The target was a peptidase S26 domain-containing protein from Candidatus Woykebacteria.

Target sequence: MWFPFSRYKVVGHSMEPTFRDGDPLWVNRLSYLFSSPKLDDIVTIQLQGQRGKVLLKKIKKVTKDSKYFVEGLNKTDSYDSRHFGPIDKNKILGKVIKKY

Starting antibody Fv, with its heavy chain (HC) and light chain (LC) each numbered sequentially: VH: EVQLQESGPSLVKPSQTLSLTCSVTGDSITSQYWSWIRKFPGNKLEYMGYISGRGSTLYHPSLKSRISITRDTSKNQYYLQLNSVTTEDTATYYCASDSDYVWGAGTTVTVSS VL: DIVLTQSPATLSVTPGDSVSLSCRASQSINKMLHWYQQKSHESPRLLIKYATTLESGIPSRFSGSGSGTDFTLSINSVETEDFGMYFCQQEYTDLWTFGGGTKLEIK

A model of the two together, with the target as the first chain:
């Protein structure tokens, strides 16, 4: 079921080579309304409230206190939890369903 | 609280296959990454590889031709298979949780003719 | 591959001494560095995660510092139960690597 999917354009290089700058994605922004983010999900995140950049990352760990350690697939060119630590669920905007 | 326990033979002959089982309690094996780590005589530690929450694997490049890590989610167990062992594979083998950093008690495997 | 170099290899001290153990990474690993203790015939025990975070249940005489390439484990007033091996481990890459260890032994 594609509803309620939204289109999202990849910005930056942190997910290369799998996701390249400008790649169009389907993102389900309601994936986590009634379920929790899971290990290995590809997600959109926003760290600095509504004015912060939207970043694309993979969930690498789920901590005991239900925080999420996220990393870019391009480890040498990714600003991620290796820098800012694990994040709360409310920083996770949606789940990437596929590249189109 | 996550707990891990290794089981398997303590003695394996050269050229045979080493097979170990890790039994996990306190968490589902689909909820984190799980690894095998070995400690050689002389205290050198080597990360052998992992199995992810979705069942994909990563192996140490030096072992890639001989190693297999698998799992059985219904038993909450994951496994190490190391083919064509030599005396250089003599070590204490640990299974470990990559998110909680909890290690099993370890099992010492001697490869000897 | 990220090489972790621990020094000294052996550190002989009297209970009550304060000590520092060094781990140096061959490239920056930010704070993705963990410290373990391993006593004879036991499995490794996590002491410090992410360079500075003390693991629950670990005595406060243990502390960690550093970021980038230079990391230190400090033990304030060594107790008799602290003797054993200490390892650092990096998790900046998917393939973990370990330092060669520092043996803390009684003088």
């Amino acid at each position: 079921m594609w509803f309620p999917f939204s289109r999202y354009k990849v910005v930056g290089h942190s997910m290369e080579p799998t996701f390249r700058d400008g790649d169009p994605l389907w993102v389900n922004r309601l994936s986590y309304l009634f379920s929790s983010p899971k290990l290995d999900d590809i997600v959109t995140i926003q760290l600095q409230g509504q004015r912060g950049k939207v970043l694309l990352k993979k969930i690498k760990k789920v901590t005991k206190d239900s925080k999420y350690f996220v990393e870019g697939l391009n480890k040498t060119d990714s600003y991620d939890s290796r820098h800012f630590g694990p994040i709360d669920k409310n920083k996770i905007l949606g789940k990437v369903i596929k590249k189109y | 609280e996550v707990q891990l326990q290794e089981s398997g033979p303590s003695l394996v002959k050269p050229s045979q296959t080493l097979s170990l089982t890790c039994s996990v309690t306190g968490d589902s094996i689909t909820s984190q990454y799980w690894s095998w780590i070995r400690k050689f005589p002389g205290n050198k530690l080597e990360y052998m590889g992992y199995i992810s929450g979705r069942g994909s694997t990563l192996y140490h490049p030096s072992l890639k031709s001989r190693i297999s890590i698998t799992r059985d989610t219904s038993k909450n167990q994951y496994y190490l298979q190391l083919n064509s062992v030599t005396t250089e594979d003599t070590a204490t083998y640990y299974c470990a949780s990559d998110s909680d950093y909890v290690w099993g008690a370890g099992t010492t495997v001697t490869v000897s003719s | 591959d990220i090489v972790l170099t621990q020094s000294p290899a052996t550190l002989s001290v009297t209970p009550g001494d304060s000590v520092s153990l060094s781990c140096r990474a061959s490239q920056s690993i930010n704070k993705m560095l963990h410290w373990y203790q391993q006593k004879s015939h036991e499995s490794p025990r996590l002491l410090i995660k992410y360079a500075t975070t003390l693991e629950s249940g670990i005595p406060s005489r243990f502390s960690g510092s550093g970021s980038g390439t230079d990391f230190t484990l400090s033990i304030n007033s060594v107790e008799t139960e602290d003797f054993g091996m200490y390892f650092c481990q990096q998790e900046y890459t998917d393939l973990w690597t370990f330092g060669g260890g520092t043996k803390l032994e009684i003088k």

The structures and binding outcomes here are all computed predictions, with no measurements behind them.

## Round 1: LC 94

We began in CDR-L3 with LC Asp94→Thr. The aspartate formed salt bridges with the target's Lys60 and Lys75, though it also lay near the target's like-charged Glu71.

Predicted binding after this mutation was reduced, so the starting design remained the parent, the best so far. The variant could not be placed reliably on the target. Threonine has no charge to offer two lysines, and those salt bridges were probably worth more than any relief from Glu71.

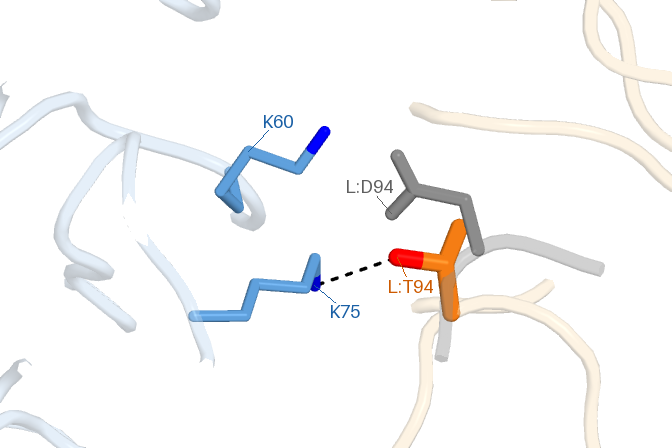
LC Asp94→Thr is shown with target Lys60 and Lys75; in the close-ups, the old side chain is gray, the new one orange and the target's residues blue. Only one of the repeated predictions is pictured each time, with dashes for its possible hydrogen bonds; only those that persist from model to model count as bonds in the text.

## Round 2: LC 31

Next came LC Lys31→Arg, in CDR-L1, where the lysine had no lasting contact with the target.

If I had to sum up the prediction in a word, it would be "better", and this variant became the parent. The arginine kept the positive charge and found no lasting partner either, so the contacts did not explain the gain.

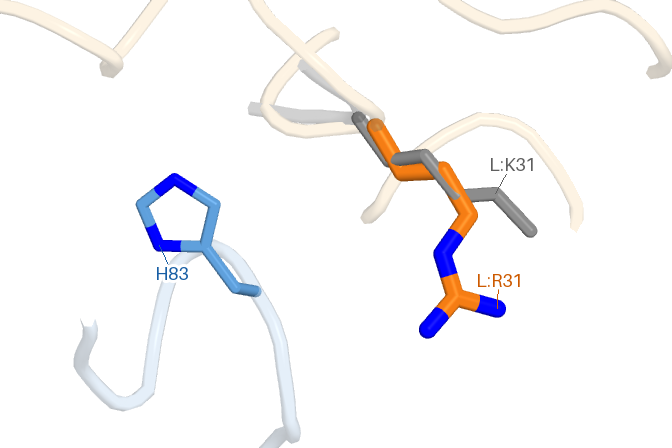
LC Lys31→Arg is shown with target His83.

## Round 3: HC 31 and LC 31

This round combined HC Ser31→Asn + LC Arg31→Lys. The serine, in CDR-H1, only grazed the target's Leu39, and the arginine was not engaged.

For the binder carrying this pair, predicted association was strongly disfavored relative to the parent, which we kept. No dependable binding arrangement emerged. Undoing the previous gain may have contributed, but such peripheral contacts could not account for so large a drop.

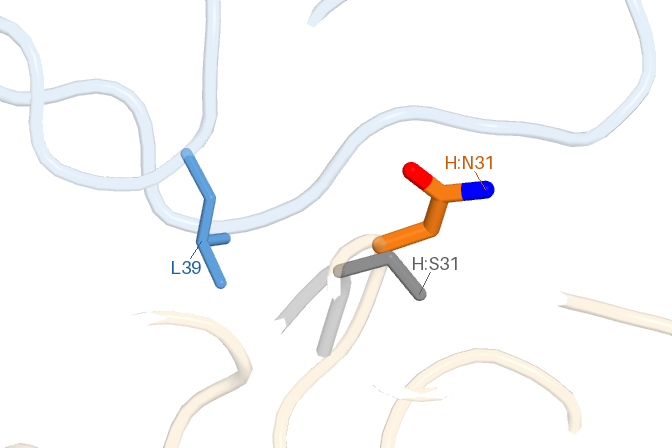
HC Ser31→Asn is shown with target Leu39.

## Round 4: LC 93

Back in CDR-L3, the mutation was LC Thr93→Leu. The threonine brushed Lys75, in a target loop.

The computed consequence was strengthened binding, and the leucine was carried forward. It too only brushed Lys75, but over in CDR-H2, HC Gly53 gained a backbone hydrogen bond to the target's Asp40. The larger, nonpolar side chain may have shifted how the whole antibody sat, although that link is an inference.

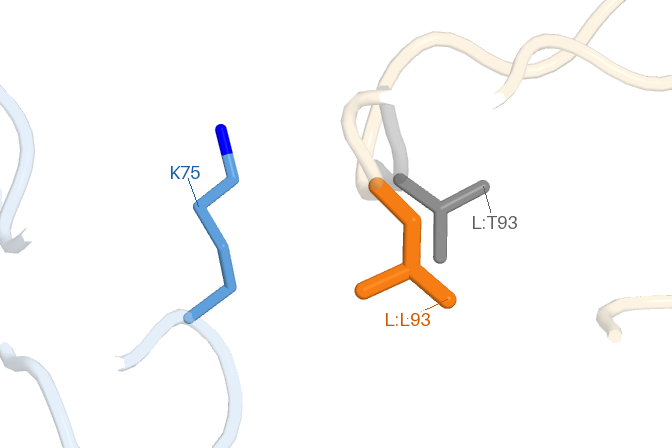
LC Thr93→Leu is shown with target Lys75.

## Round 5: HC 100

We then tried HC Asp100→Pro, in CDR-H3, where the aspartate made a salt bridge with the target's Lys64.

With this mutation on the binder, predicted binding was far down against the parent, and we dropped it. The position of the antibody became uncertain. Proline removes the charge, lacks a backbone NH and restricts the loop's shape, and any of these could have mattered.

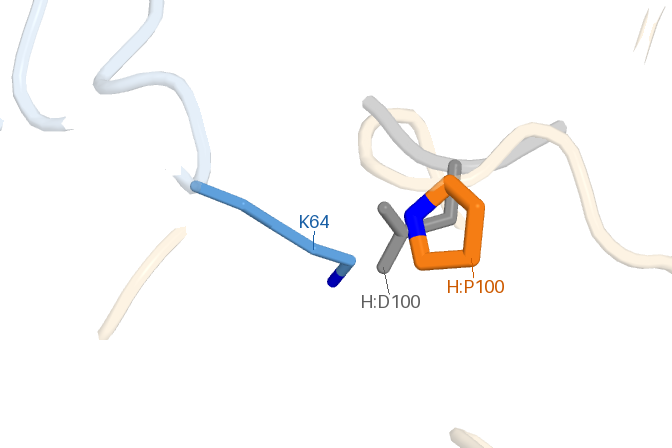
HC Asp100→Pro is shown with target Lys64, with the variant laid onto the parent's pose.

## Round 6: HC 54 and HC 99

Here the mutations were HC Arg54→Lys + HC Ser99→Asn. The arginine, in CDR-H2, rested against the target's Asp40, made a backbone hydrogen bond to it and formed a salt bridge with Asp41, while lying near the positive Lys95. The serine, in CDR-H3, skimmed the target's Lys61.

The pair was expected to weaken binding greatly, so the parent stood. There was no trustworthy complex to inspect. Both substitutions are chemically mild, and the contacts gave no clear reason why they fared so poorly on this parent.

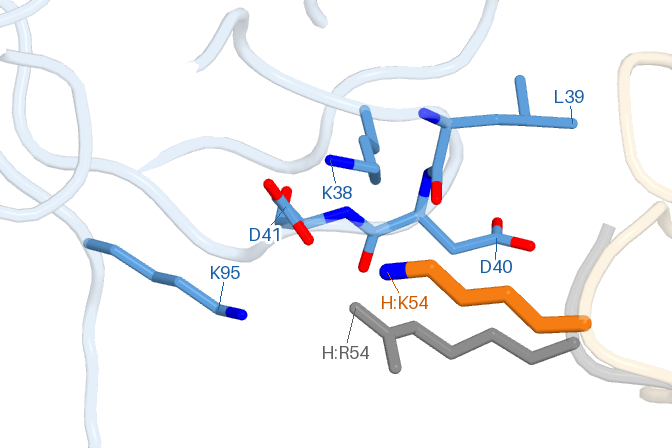
HC Arg54→Lys is shown with target Lys38, Leu39, Asp40, Asp41 and Lys95, with the variant laid onto the parent's pose.

## Round 7: HC 98, LC 30 and LC 32

Three mutations came together: HC Asp98→Asn + LC Asn30→Phe + LC Met32→Ile. In the parent, the CDR-H3 aspartate was only just touching the target's Lys61. In CDR-L1, the asparagine hydrogen-bonded to the target's His83, and the methionine lay against Phe69 and Arg82.

Predicted binding after these changes was improved, and all three entered the parent. HC Asn98 made a backbone hydrogen bond to Lys61. LC Phe30 packed against His83, and LC Ile32 kept the contact with Arg82 but not Phe69. Nonpolar side chains plausibly suited this helical patch, since a histidine ring and an arginine's long stem both offer packing surface. This round alone could not divide the credit.

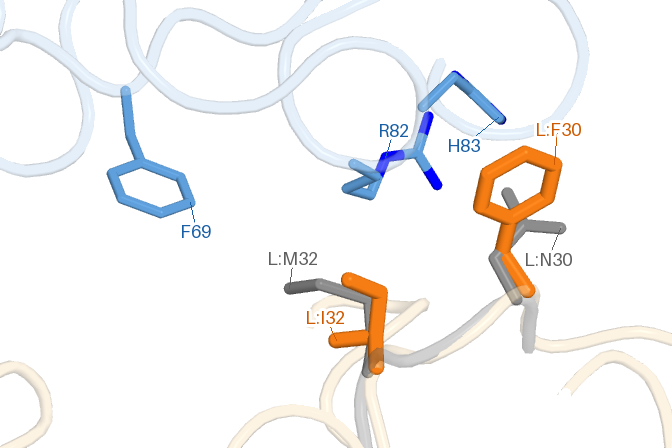
LC Asn30→Phe + LC Met32→Ile are shown with target Phe69, Arg82 and His83.

## Round 8: HC 98, HC 99 and LC 91

The next set was HC Asn98→Asp + HC Ser99→Phe + LC Glu91→Asp. All three old residues met the target's Lys61: the asparagine through its backbone, the serine glancingly, and the CDR-L3 glutamate through a salt bridge.

In brief, the prediction was "much worse", and none was kept. The variant had no well-defined place on the target. The shorter acid at LC 91 might have failed to reach the lysine, or the phenylalanine might have crowded it, but no single mutation could be blamed.

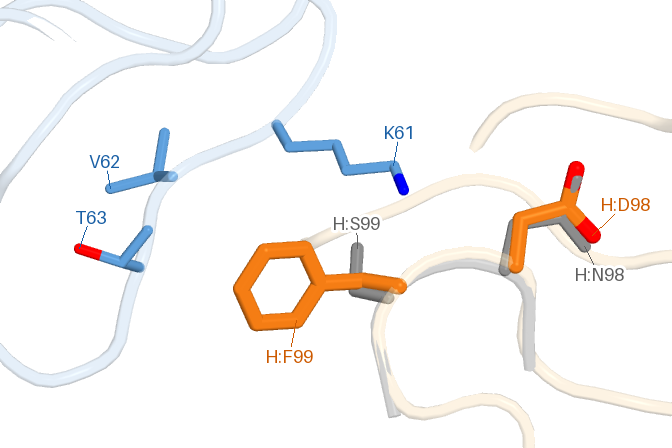
HC Ser99→Phe + HC Asn98→Asp are shown with target Lys61, Val62 and Thr63, with the variant laid onto the parent's pose.

## Round 9: LC 92 and LC 93

In CDR-L3 we tried LC Tyr92→Ile + LC Leu93→Phe. The tyrosine made backbone hydrogen bonds to the target's Lys75 and Arg82, nestled against Arg82 and His83, and hydrogen-bonded to His83 as well. The leucine lightly touched Lys75, Thr76 and Arg82.

For this binder, modelled association was heavily disfavored, leaving the parent in place. LC Ile92 kept only the backbone bond to Arg82. LC Phe93 settled against Lys75 and Thr76, while LC Asp94 lost its packing with Lys75. The new contacts apparently could not replace the tyrosine's ring and hydroxyl, though the two mutations were not tested separately.

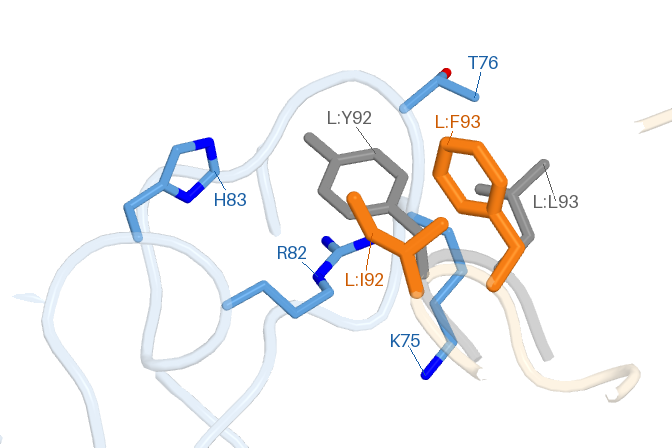
LC Tyr92→Ile + LC Leu93→Phe are shown with target Lys75, Thr76, Arg82 and His83.

## Round 10: LC 50, LC 92 and LC 93

This round brought LC Tyr50→Arg + LC Tyr92→Lys + LC Leu93→Arg. Tyr50, in CDR-L2, hydrogen-bonded to the target's Lys61 and lay against Phe69. Tyr92 again held Lys75, Arg82 and His83, with Leu93 at the edge of that patch.

The predicted consequence was severely weakened binding, and the set was discarded. LC Arg50 merely grazed Phe69 and Arg82, and LC Arg93 grazed Lys75 and Thr76. LC Lys92 leaned on Thr76 and kept the backbone bond to Arg82, but lost His83. HC Tyr33 also stopped packing against Asp40, as did LC Asp94 against Lys75. Removing two aromatic rings while adding three positive charges probably suited this basic surface poorly.

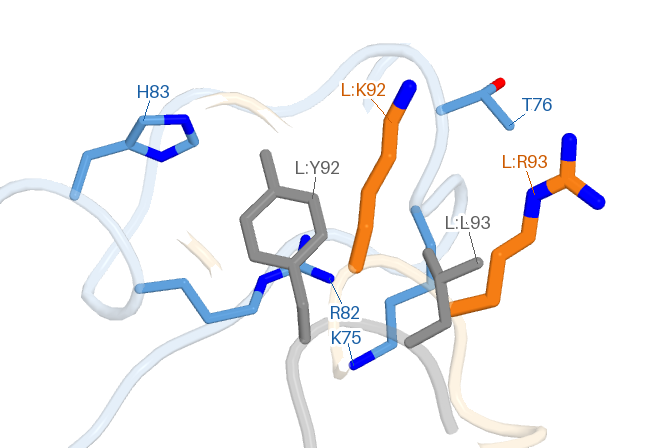
LC Tyr92→Lys + LC Leu93→Arg are shown with target Lys75, Thr76, Arg82 and His83.

## Round 11: LC 91

Then came LC Glu91→Tyr, at the residue that formed a salt bridge with the target's Lys61.

With this mutation, computed binding was sharply down, and the glutamate stayed. The tyrosine still reached Lys61, but through a hydrogen bond, which seemed a poor substitute for a charged partner. Together with round 8, where aspartate accompanied a large loss, this suggested that charge and reach might both matter.

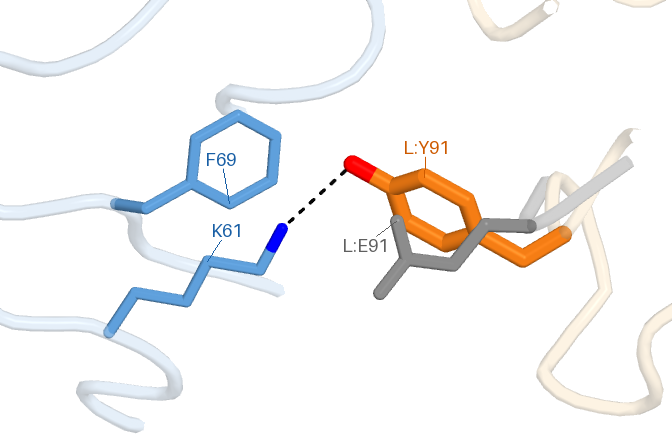
LC Glu91→Tyr is shown with target Lys61 and Phe69.

## Round 12: HC 98

We next tested HC Asn98→Asp by itself. The asparagine's contact was its backbone hydrogen bond to the target's Lys61.

The mutation was expected to weaken binding, so we retained the asparagine. The backbone bond survived, and HC Tyr33 even gained a hydrogen bond to the target's Lys58, so the contacts did not explain the loss. Still, this isolated one part of round 7: in this setting, the neutral amide was favored over the acid.

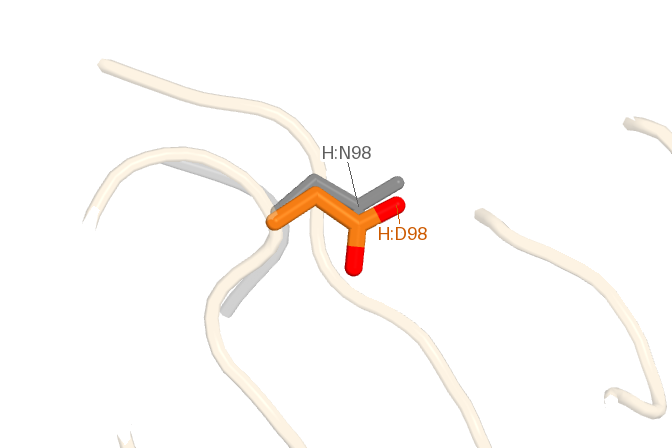
HC Asn98→Asp is shown, with no target residue close enough to be drawn.

## Round 13: HC 33

In CDR-H1, the mutation was HC Tyr33→Leu. The tyrosine spread across the target's Leu39, Asp40 and Lys60, and hydrogen-bonded to Asp40.

Predicted binding afterwards was greatly reduced, and the parent was unchanged. The leucine held only Lys60. With neither a broad ring nor a hydroxyl, it apparently could not span the patch or engage the aspartate.

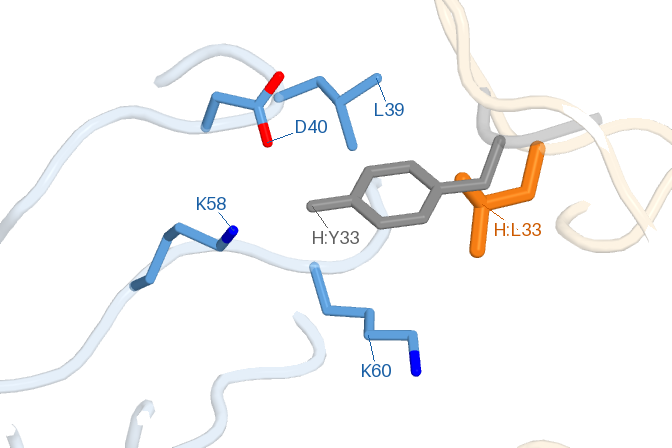
HC Tyr33→Leu is shown with target Leu39, Asp40, Lys58 and Lys60.

## Round 14: HC 98

We returned to CDR-H3 with HC Asn98→Lys, again replacing the residue whose backbone bonded to the target's Lys61.

My one-word summary of the prediction would be "worse", and the asparagine stayed. The new lysine scarcely met Lys61. HC Ser99 now packed against that residue, but LC Glu91 lost its salt bridge to it. An added positive charge may have disturbed that pairing. Both charges had now ranked below the neutral asparagine.

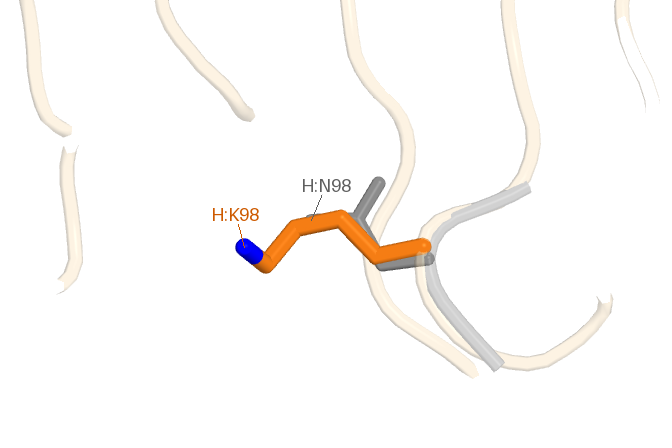
HC Asn98→Lys is shown, with no target residue close enough to be drawn.

## Round 15: HC 54 and HC 99

HC Arg54→Lys + HC Ser99→Asn came up again, now on a parent carrying the round 7 mutations. The arginine lay against the target's Asp40 and paired with Asp41, still close to Lys95. The serine just reached Lys61.

For the binder carrying this pair, predicted association was favored over the parent, and both were adopted. HC Lys54 kept the packing and salt bridge, made a backbone hydrogen bond to Asp40, and no longer sat close to Lys95. HC Asn99 packed against Lys61 and hydrogen-bonded to the backbone of the target's Val62. Less repulsion or the extra polar contact could have helped. Since the same pair fared so badly in round 6, any benefit seemed to depend on the surrounding residues.

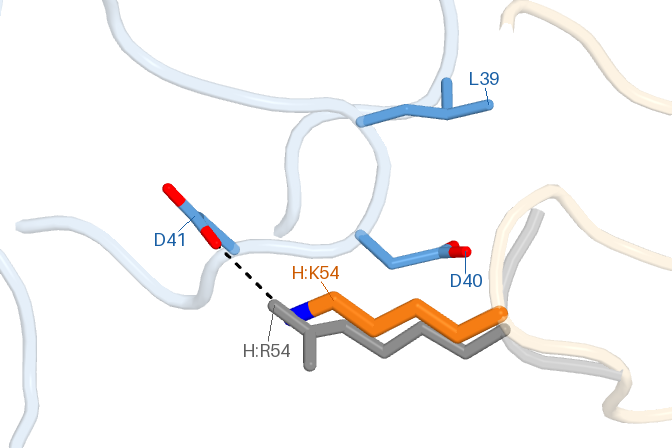
HC Arg54→Lys is shown with target Leu39, Asp40 and Asp41.

## Round 16: HC 31

This time HC Ser31→Asn was tried alone, at the serine that grazed the target's Leu39.

The predicted consequence was essentially preserved binding, and we kept the parent. The asparagine grazed Leu39 in the same way, consistent with a position at the rim. That made it a less likely sole cause of the drop in round 3, although the parent had changed since then.

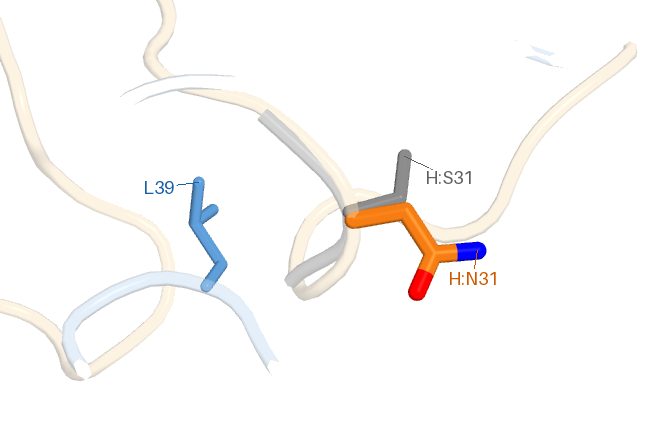
HC Ser31→Asn is shown with target Leu39.

## The resulting design

The best design came from round 15 and was predicted to bind far better than the start, with moderate confidence in its modelled interface. It carried HC Arg54→Lys + HC Asp98→Asn + HC Ser99→Asn + LC Asn30→Phe + LC Lys31→Arg + LC Met32→Ile + LC Thr93→Leu.

Its sequence: VH: EVQLQESGPSLVKPSQTLSLTCSVTGDSITSQYWSWIRKFPGNKLEYMGYISGKGSTLYHPSLKSRISITRDTSKNQYYLQLNSVTTEDTATYYCASNNDYVWGAGTTVTVSS VL: DIVLTQSPATLSVTPGDSVSLSCRASQSIFRILHWYQQKSHESPRLLIKYATTLESGIPSRFSGSGSGTDFTLSINSVETEDFGMYFCQQEYLDLWTFGGGTKLEIK

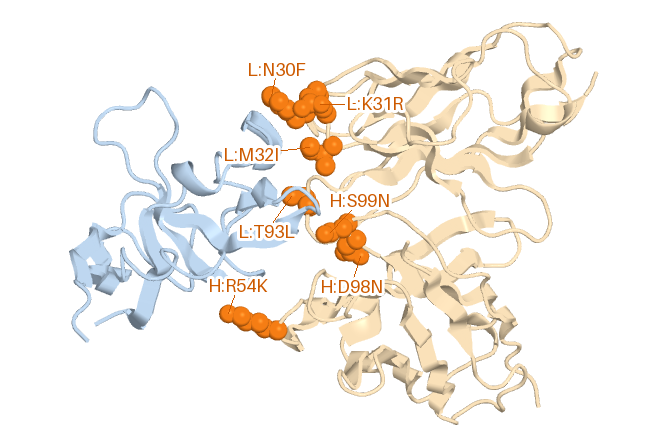
The whole final complex is shown with the target pale blue, the binder pale orange and the side chains that differ from the start as orange spheres.

## What this target wants

The predictions favored acidic partners for the target's lysines: LC Glu91 for Lys61, and LC Asp94 for Lys60 and Lys75. Around Lys61 they favored neutral hydrogen-bonding residues, with asparagines at HC 98 and HC 99 beside the retained HC Tyr101 and LC Tyr50.

At the target's Leu39, Asp40 and Asp41, the favored design offered a ring and hydroxyl from HC Tyr33 and a positive charge from HC Lys54. At the helical Arg82 and His83, it offered aromatic and nonpolar packing from LC Tyr92, Phe30 and Ile32, although those were only ever changed in combinations. LC Arg31 and Leu93 were favored for reasons the contacts left unclear.

The predictions argued against giving up the acids at LC 91 and LC 94, replacing the interface tyrosines tested, putting either charge at HC 98 or proline at HC 100, and crowding the basic face with more positive residues. They also favored judging each mutation in context, since one pair went opposite ways on different parents.